# Substitutions in a nanobody modelled against a HicB family antitoxin

Target, a type II toxin-antitoxin system HicB family antitoxin from an unclassified Mesorhizobium (possibly a single domain): MMDKTAIRLVVFKDGDHYIAQALEVDIAAQGDTPEEASRRLGIALNAEARDAKAEGRNLLDLGPAPETVRVLYEDRVVSREQKMVA

Starting nanobody: QVQLVESGGGLVQAGGSLRLSCGASGTISSALYTGWYRQASGKQRELVASILRSGRTHYADSVKGRFTISRDNAKNTVYLQMNSLKPEDTAVYYCKAFVLQGGYYGTYWGQGTQVTVSS

Predicted structure:
């Protein structure tokens, strides 16, 4: 339970949908509500963390979200969250 | 599902220009962003320019004012116009698309195209 990585999440509106984007790893999900997008992102983060561990990779090897998206974290946030990922 | 193919690379003198193209085999209209990355020999791959679905663009500081990213949605193609090229721009340039698949975004990379800028 102690091997967790802190990952910042931004949720922003995109047309009729919401996008939840992780910042430290370039993973994102879409939903019809901010809560759904965030929940789906959590599922995707956990799945990737599990796959990376099984393959002997670090989750962070995927690389961060591009600068364009990180700027959106600063300018267009609907919500900001932090998620600990095993 | 999405295949990306870069073209337009080559050898060019410093001060010259090149236009890179990234053609997609499937629709990229669902991409959150598309972008150009480059990797110089022995270095990590770095973001050069990106364009959001909305059309908003971003550039690395090292290329601002010299490079322009653009997109033609009808042709499923993203372009990088590179002007005032410098030897430090020498690298393999890769196209990336971040595309929605079933509620989740996946990353797709092209094979890369070499740009060599001689002094």
């Amino acid at each position: 339970m102690m091997d967790k990585t802190a990952i910042r999440l931004v949720v922003f509106k995109d047309g009729d949908h919401y996008i939840a984007q992780a910042l430290e790893v370039d993973i994102a999900a879409q939903g019809d509500t901010p809560e759904e997008a965030s929940r789906r992102l959590g599922i995707a983060l956990n799945a990737e963390a599990r796959d990376a561990k099984a393959e002997g990779r670090n989750l962070l090897d995927l690389g961060p979200a591009p600068e364009t998206v990180r700027v959106l974290y600063e300018d267009r946030v609907v919500s900001r969250e932090q998620k600990m990922v095993a | 599902q999405v295949q990306l193919v870069e073209s337009g690379g080559g050898l060019v003198q410093a001060g010259g220009s090149l236009r890179l193209s990234c053609g997609a085999s499937g629709t990229i209209s669902s991409a959150l962003y598309t972008g150009w990355y480059r990797q110089a020999s022995g270095k990590q791959r770095e973001l050069v320019a990106s364009i959001l679905r909305s059309g908003r663009t971003h550039y690395a500081d090292s290329v601002k004012g010299r490079f322009t990213i653009s997109r033609d949605n009808a042709k499923n193609t993203v372009y990088l116009q590179m002007n005032s090229l410098k030897p430090e721009d020498t690298a393999v340039y890769y196209c990336k698309a971040f595309v929605l698949q079933g509620g989740y975004y996946g990353t797709y990379w092209g094979q890369g195209t070499q740009v060599t800028v001689s002094s």

The site comprised target strands carrying Phe12, Asp14, Ile19 and Ile27 to Gln30, the adjoining Asp26, helical Arg40 and Ala44, and a largely helical stretch from Pro66 to Arg76. Initially, the nanobody's CDR1 met Phe12, Asp26 and Pro66, CDR2 lay mainly along that last stretch, and CDR3 paired its backbone with Ala28 and Gln30. Numbering is sequential along each chain, without an antibody scheme.

All structures and binding effects were computed, not measured, and may be mistaken. Each design was built on and compared with the incumbent, the best design up to that point.

## 1. Binder positions 32 and 103

Leu32Val + Gly103Glu greatly reduced predicted binding, so the starting nanobody remained the incumbent. Leu32 in CDR1 had packed against target Phe12, and Gly103 in CDR3 had hydrogen-bonded to the target Gln30 backbone. The variant could not be placed reliably on the target, leaving the cause unresolved.

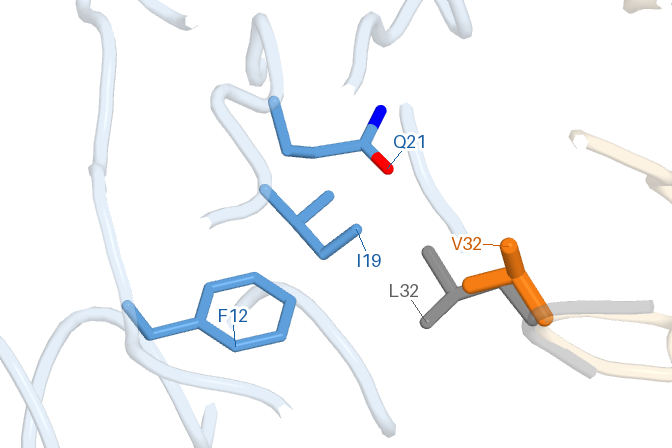
Leu32Val overlaid on the earlier pose, with the old side chain gray, the new one orange, and target Phe12, Ile19 and Gln21 blue. Here and below, any dashes link polar atoms that lie close in one sampled model; a bond that most other predictions lack is treated as absent in the text.

## 2. Binder positions 58 and 106

With His58Leu + Gly106Arg, predicted binding improved, and both were carried forward. Leu58 in CDR2 packed against target Glu67 and Thr68, as histidine had, while neither residue at 106 made a lasting contact. Binder Tyr105 gained a hydrogen bond to target Gln30, but neither substitution could be credited alone.

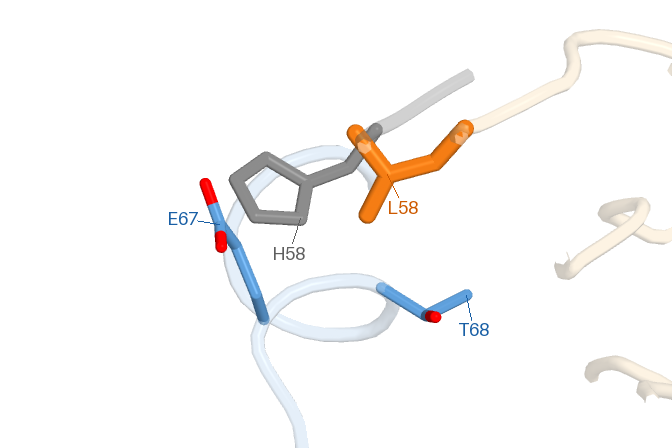
His58Leu beside target Glu67 and Thr68.

## 3. Binder positions 103 and 107

Gly103Asn + Thr107Pro improved predicted binding and became the incumbent. Asn103 kept the backbone bond to target Gln30, packed against Gln30 and Arg40, and hydrogen-bonded to Arg40, a natural partner for an amide oxygen. Pro107, like threonine, only grazed target Asp26, though it may have stiffened CDR3. Binder Tyr105 lost its bond to Gln30.

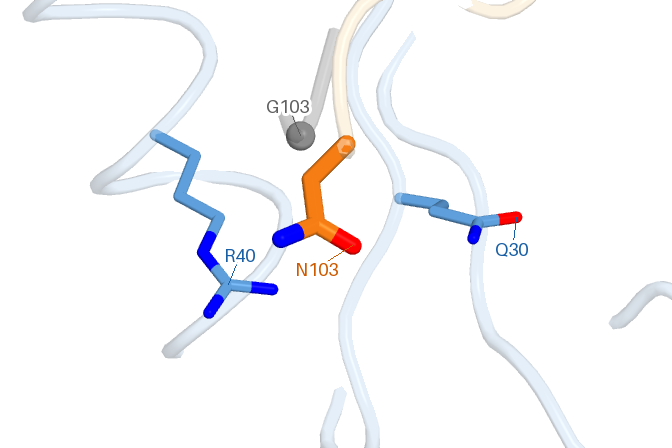
Gly103Asn with target Gln30 and Arg40.

## 4. Binder positions 50 and 105

Ser50Thr + Tyr105Phe left predicted binding essentially unchanged and was not kept. Thr50 in CDR2 made less contact with target Thr68 than serine had. Phe105 retained tyrosine's packing on target Ile19 and Ala28 and its backbone bond to Ala28, and also reached Ala29 and Gln30. The tyrosine hydroxyl appeared dispensable.

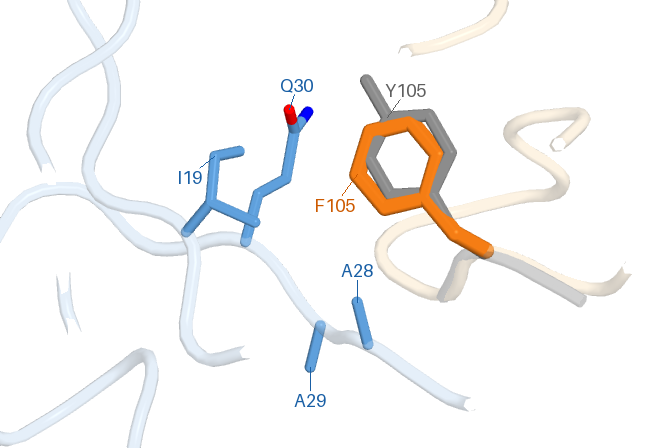
Tyr105Phe against target Ile19, Ala28, Ala29 and Gln30.

## 5. Binder positions 50 and 58

Ser50Asn + Leu58Ser made no appreciable difference to predicted binding, and the incumbent stood. Both new side chains hydrogen-bonded to target Thr68, replacing serine's packing there and leucine's faint contact with Thr68 and Val71. Such bonds may only repay the cost of displacing water.

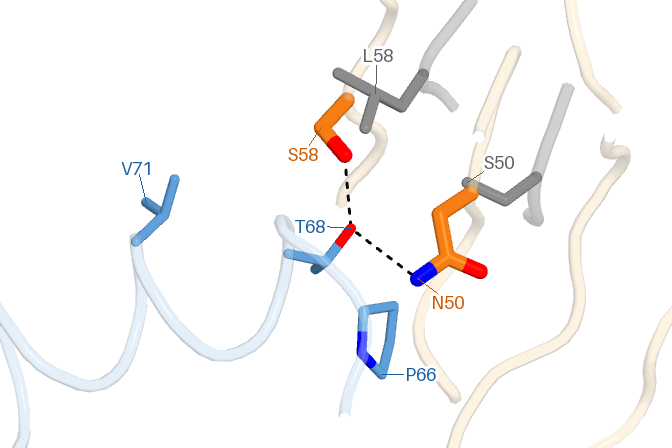
Leu58Ser and Ser50Asn near target Pro66, Thr68 and Val71.

## 6. Binder positions 33 and 103

After Tyr33Trp + Asn103Gln, predicted binding was reduced, and the design was dropped. Trp33 in CDR1 still packed on target Pro66 but lost tyrosine's hydrogen bond to Asp26 and contact with Val69. The longer Gln103 only brushed target Ala29 and Arg40, giving up the bonds to Gln30 and Arg40. Either loss could have mattered.

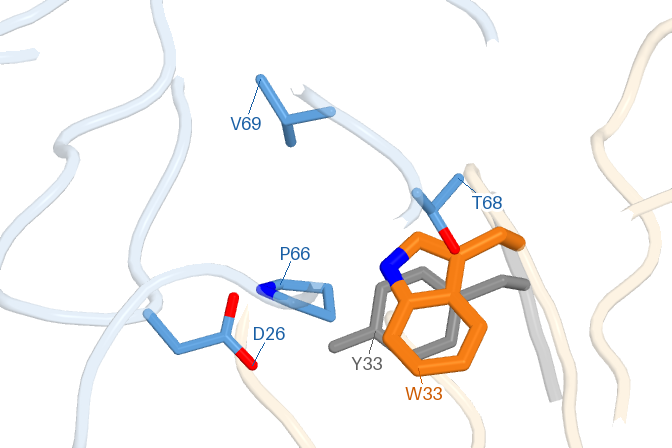
Tyr33Trp with target Asp26, Pro66, Thr68 and Val69.

## 7. Binder positions 33 and 105

Tyr33Asp + Tyr105Ile sharply reduced predicted binding and was discarded. No dependable bound arrangement emerged. In the earlier pose, Asp33 would have brought a negative charge toward target Asp26, and Ile105 would have removed the ring covering target Ile19 and Ala28.

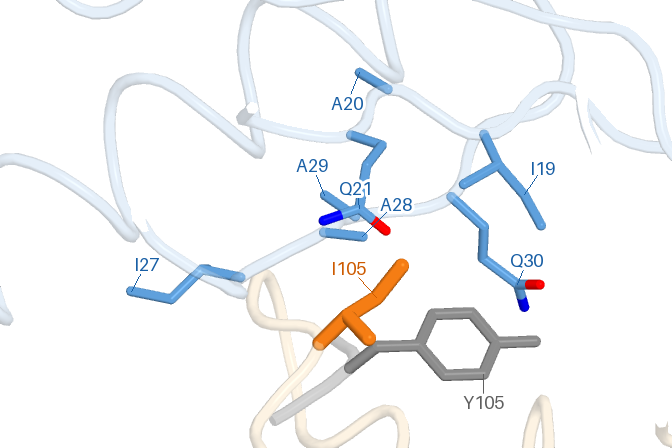
Tyr105Ile overlaid on the earlier pose, near target Ile19, Gln21 and Ile27 to Gln30.

## 8. Binder positions 52 and 105

For Leu52Asp + Tyr105Trp, predicted binding was about unchanged, and neither was retained. Asp52 in CDR2 kept leucine's contact with target Leu72 and added Tyr73. Trp105 preserved tyrosine's contacts, reached target Ala29 and hydrogen-bonded to Gln30. Losses elsewhere, including binder Tyr33 against target Val69, may have offset these gains.

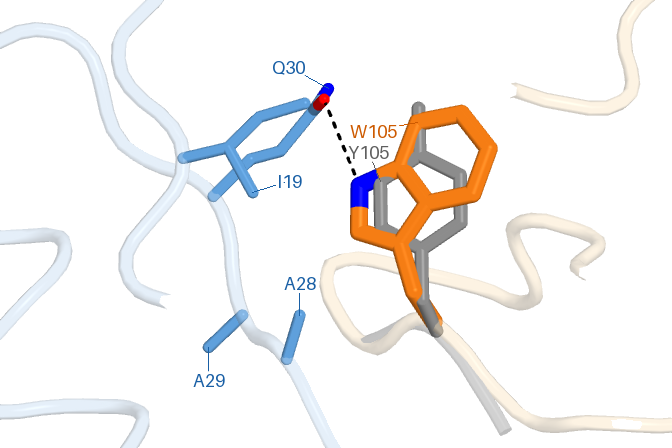
Tyr105Trp against target Ile19, Ala28, Ala29 and Gln30.

## 9. Binder positions 58 and 103

The reversions Leu58His + Asn103Gly left predicted binding roughly unchanged, and the incumbent stayed. His58 packed on target Glu67, Val71 and Leu72, where leucine had made little contact, while Gly103 lost hold of target Gln30 and Arg40. These effects may have cancelled, or binder Arg106 and Pro107 may have contributed more to the earlier gains than their contacts suggested.

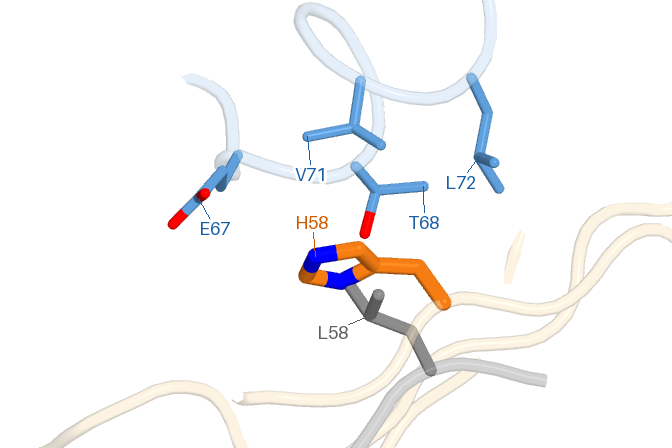
Leu58His with target Glu67, Thr68, Val71 and Leu72.

## 10. Binder positions 32 and 52

Leu32Ile + Leu52Arg greatly reduced predicted binding and was rejected. Ile32 kept target Ile19 but lost Leu72. Arg52 moved from target Leu72 to Tyr73 and, like binder Arg56, lay close to target Arg76, suggesting charge repulsion. The pose shifted, and binder Tyr33 lost target Asp26 and Pro66.

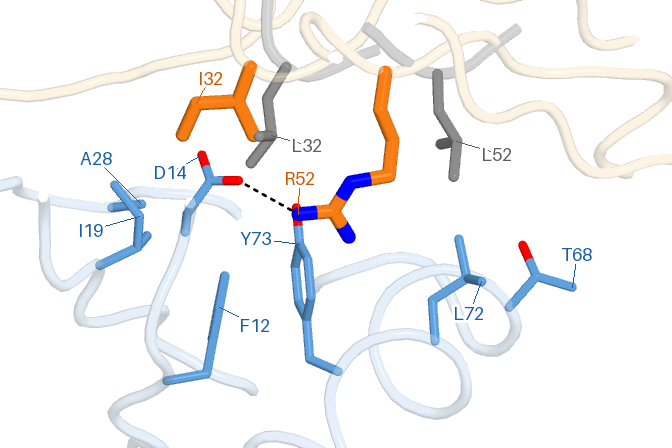
Leu52Arg and Leu32Ile with target residues including Phe12, Ile19, Leu72 and Tyr73.

## 11. Binder positions 33 and 104

With Tyr33Phe + Tyr104Gln, predicted binding was much reduced, and the incumbent held. Phe33 packed on target Pro66 and Thr68 but lost Val69 and, lacking a hydroxyl, the bond to Asp26. Gln104 in CDR3 retained target Ala44 but not Ala29 or Arg40. The two effects could not be separated.

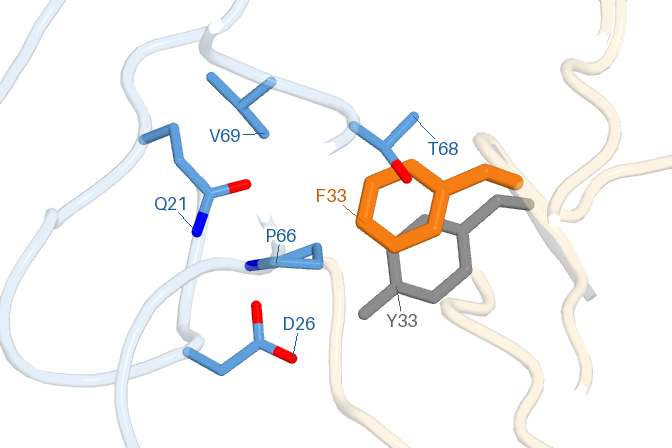
Tyr33Phe near target Asp26, Pro66, Thr68 and Val69.

## 12. Binder positions 104 and 107

Tyr104Gln + Pro107Lys also strongly reduced predicted binding and was set aside. Gln104 again touched only target Ala44. Lys107 packed on target Asp26 and Leu62 and hydrogen-bonded to the Leu62 backbone, exceeding proline's slight contact. Suspicion fell on Gln104, shared with the previous design, whose polar amide may be ill suited to alanine's methyl group.

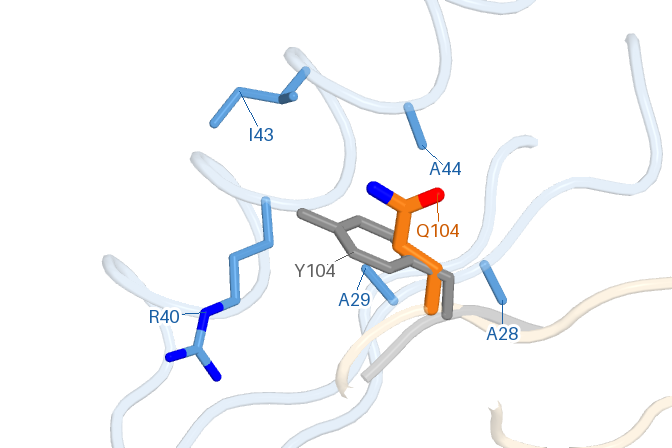
Tyr104Gln near target Ala29, Arg40, Ile43 and Ala44.

## 13. Binder positions 104 and 105

Tyr104Val + Tyr105Phe improved predicted binding, giving a new incumbent. Val104 touched only target Ala44, just as glutamine had, so tyrosine's wider reach was not essential. Valine's nonpolar, strand-favoring side chain plausibly fitted better. Phe105 kept tyrosine's contacts and added packing on target Gln30. Its neutral showing in design 4 pointed toward valine, without isolating it.

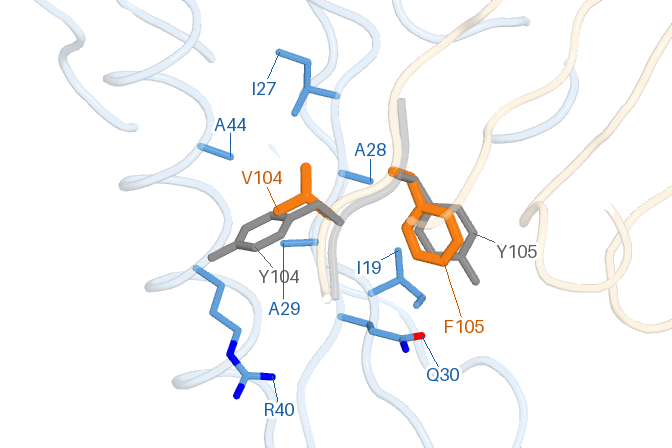
Tyr105Phe and Tyr104Val with target Ile19, Ile27 to Gln30, Arg40 and Ala44.

## 14. Binder positions 57 and 104

Under Thr57Ile + Val104Pro, predicted binding was greatly reduced, and neither was kept. Ile57 in CDR2 lost threonine's marginal contact with target Leu72, while Pro104 still packed on target Ala44. These contacts did not explain the drop. Proline may have strained the segment that pairs with the target strand.

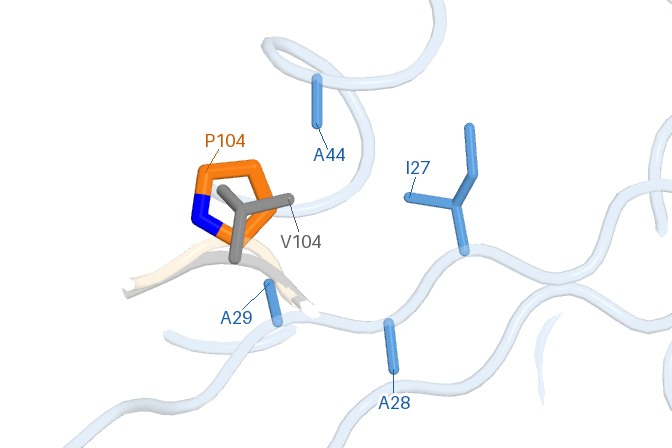
Val104Pro beside target Ile27, Ala28, Ala29 and Ala44.

## 15. Binder positions 32 and 105

Leu32Tyr + Phe105Trp reduced predicted binding and was not adopted. Tyr32 added target Asp14 and Leu72 to leucine's contacts with Phe12 and Ile19. Trp105 kept target Ala28 and traded packing on Gln30 for a hydrogen bond, but lost Ile19. Since tryptophan was tolerated in design 8, the bulkier Tyr32, or both large rings together, may have been responsible.

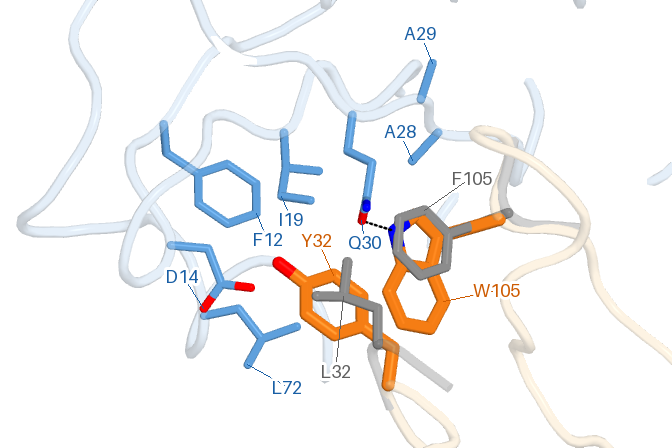
Phe105Trp and Leu32Tyr with target residues including Phe12, Ile19, Ala28 and Gln30.

## 16. Binder positions 32 and 103

Leu32Ile + Asn103Tyr brought a large reduction in predicted binding, leaving the incumbent in place. Ile32 kept target Phe12 and Ile19 and added Leu72. Tyr103 retained the backbone bond to target Gln30 and packing on Arg40 but lost the Arg40 hydrogen bond. As design 9 had tolerated that loss, tyrosine's bulk or isoleucine's branching seemed a likelier cause.

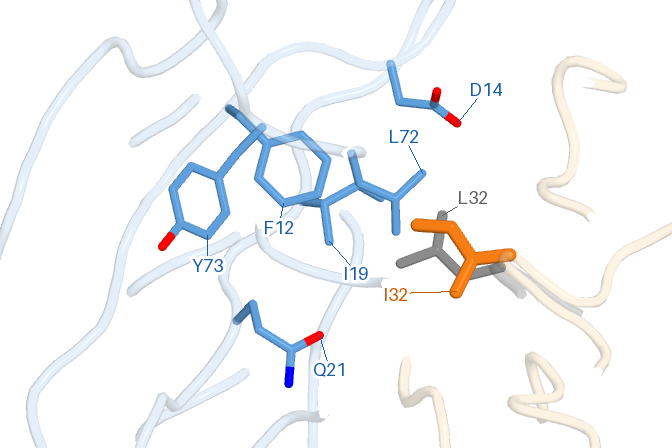
Leu32Ile near target Phe12, Ile19, Leu72 and Tyr73.

## 17. Binder positions 52 and 98

Leu52Ile + Phe98Ala improved predicted binding, and both were carried forward. Ile52 packed on target Leu72 and Tyr73, as leucine had. Ala98 in CDR3 gave up phenylalanine's contacts with target Gln21, Asp26, Ile27 and Ala28, so the substituted residues' contacts did not explain the gain. Removing the ring may have let CDR3 settle, since binder Asn103 and Phe105 gained packing on target Gln30 and Ala29, respectively.

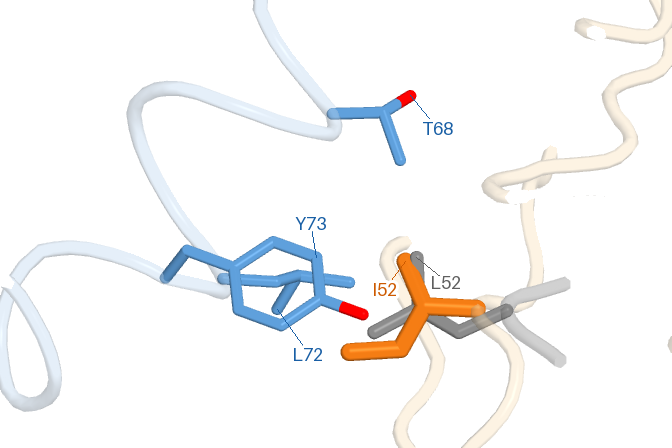
Leu52Ile with target Thr68, Leu72 and Tyr73.

## The resulting nanobody

Design 17 was the best overall, with a confidently modelled interface and predicted binding greatly improved over the start. It carried Leu52Ile + His58Leu + Phe98Ala + Gly103Asn + Tyr104Val + Tyr105Phe + Gly106Arg + Thr107Pro.

Final sequence: QVQLVESGGGLVQAGGSLRLSCGASGTISSALYTGWYRQASGKQRELVASIIRSGRTLYADSVKGRFTISRDNAKNTVYLQMNSLKPEDTAVYYCKAAVLQGNVFRPYWGQGTQVTVSS

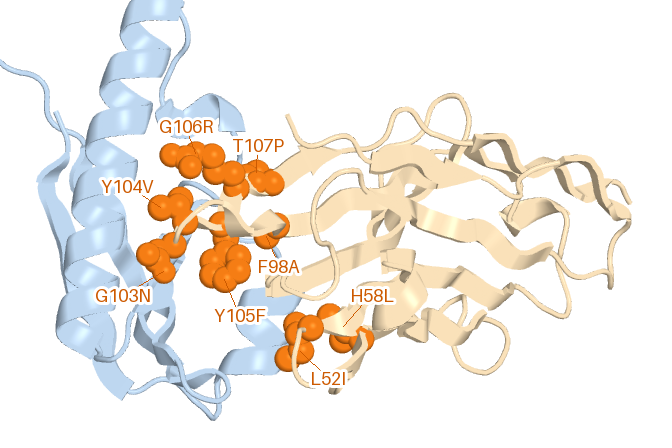
The final complex, with the target pale blue, the binder pale orange and side chains differing from the start as orange spheres.

## What the predictions favored

Because substitutions came in pairs, individual preferences remain inferences. The predictions favored a CDR3 paired with the backbone of target Ala28 and Gln30. This segment did best with asparagine at 103 toward target Arg40, valine at 104 against Ala44, and an aromatic ring at 105 over Ile19 and Ala28, alongside Ala98, Arg106 and Pro107.

In CDR1, the predictions favored Leu32 on target Phe12 and Ile19, and Tyr33 bonding to Asp26 while packing on Pro66. Every design that replaced either had reduced predicted binding. In CDR2, isoleucine at 52 suited target Leu72 and Tyr73, while positions 50 and 58 were permissive. Salt bridges from binder Arg53, Arg56 and Lys96 to target Asp14, Asp75 and Asp26, respectively, appeared in both the starting and final models but were never tested by substitution.

The predictions argued against arginine at binder position 52 near target Arg76, long or bulky residues at 103, glutamine or proline at 104, and possibly a nonaromatic residue at 105. Extra contacts alone were no dependable guide to better predicted binding.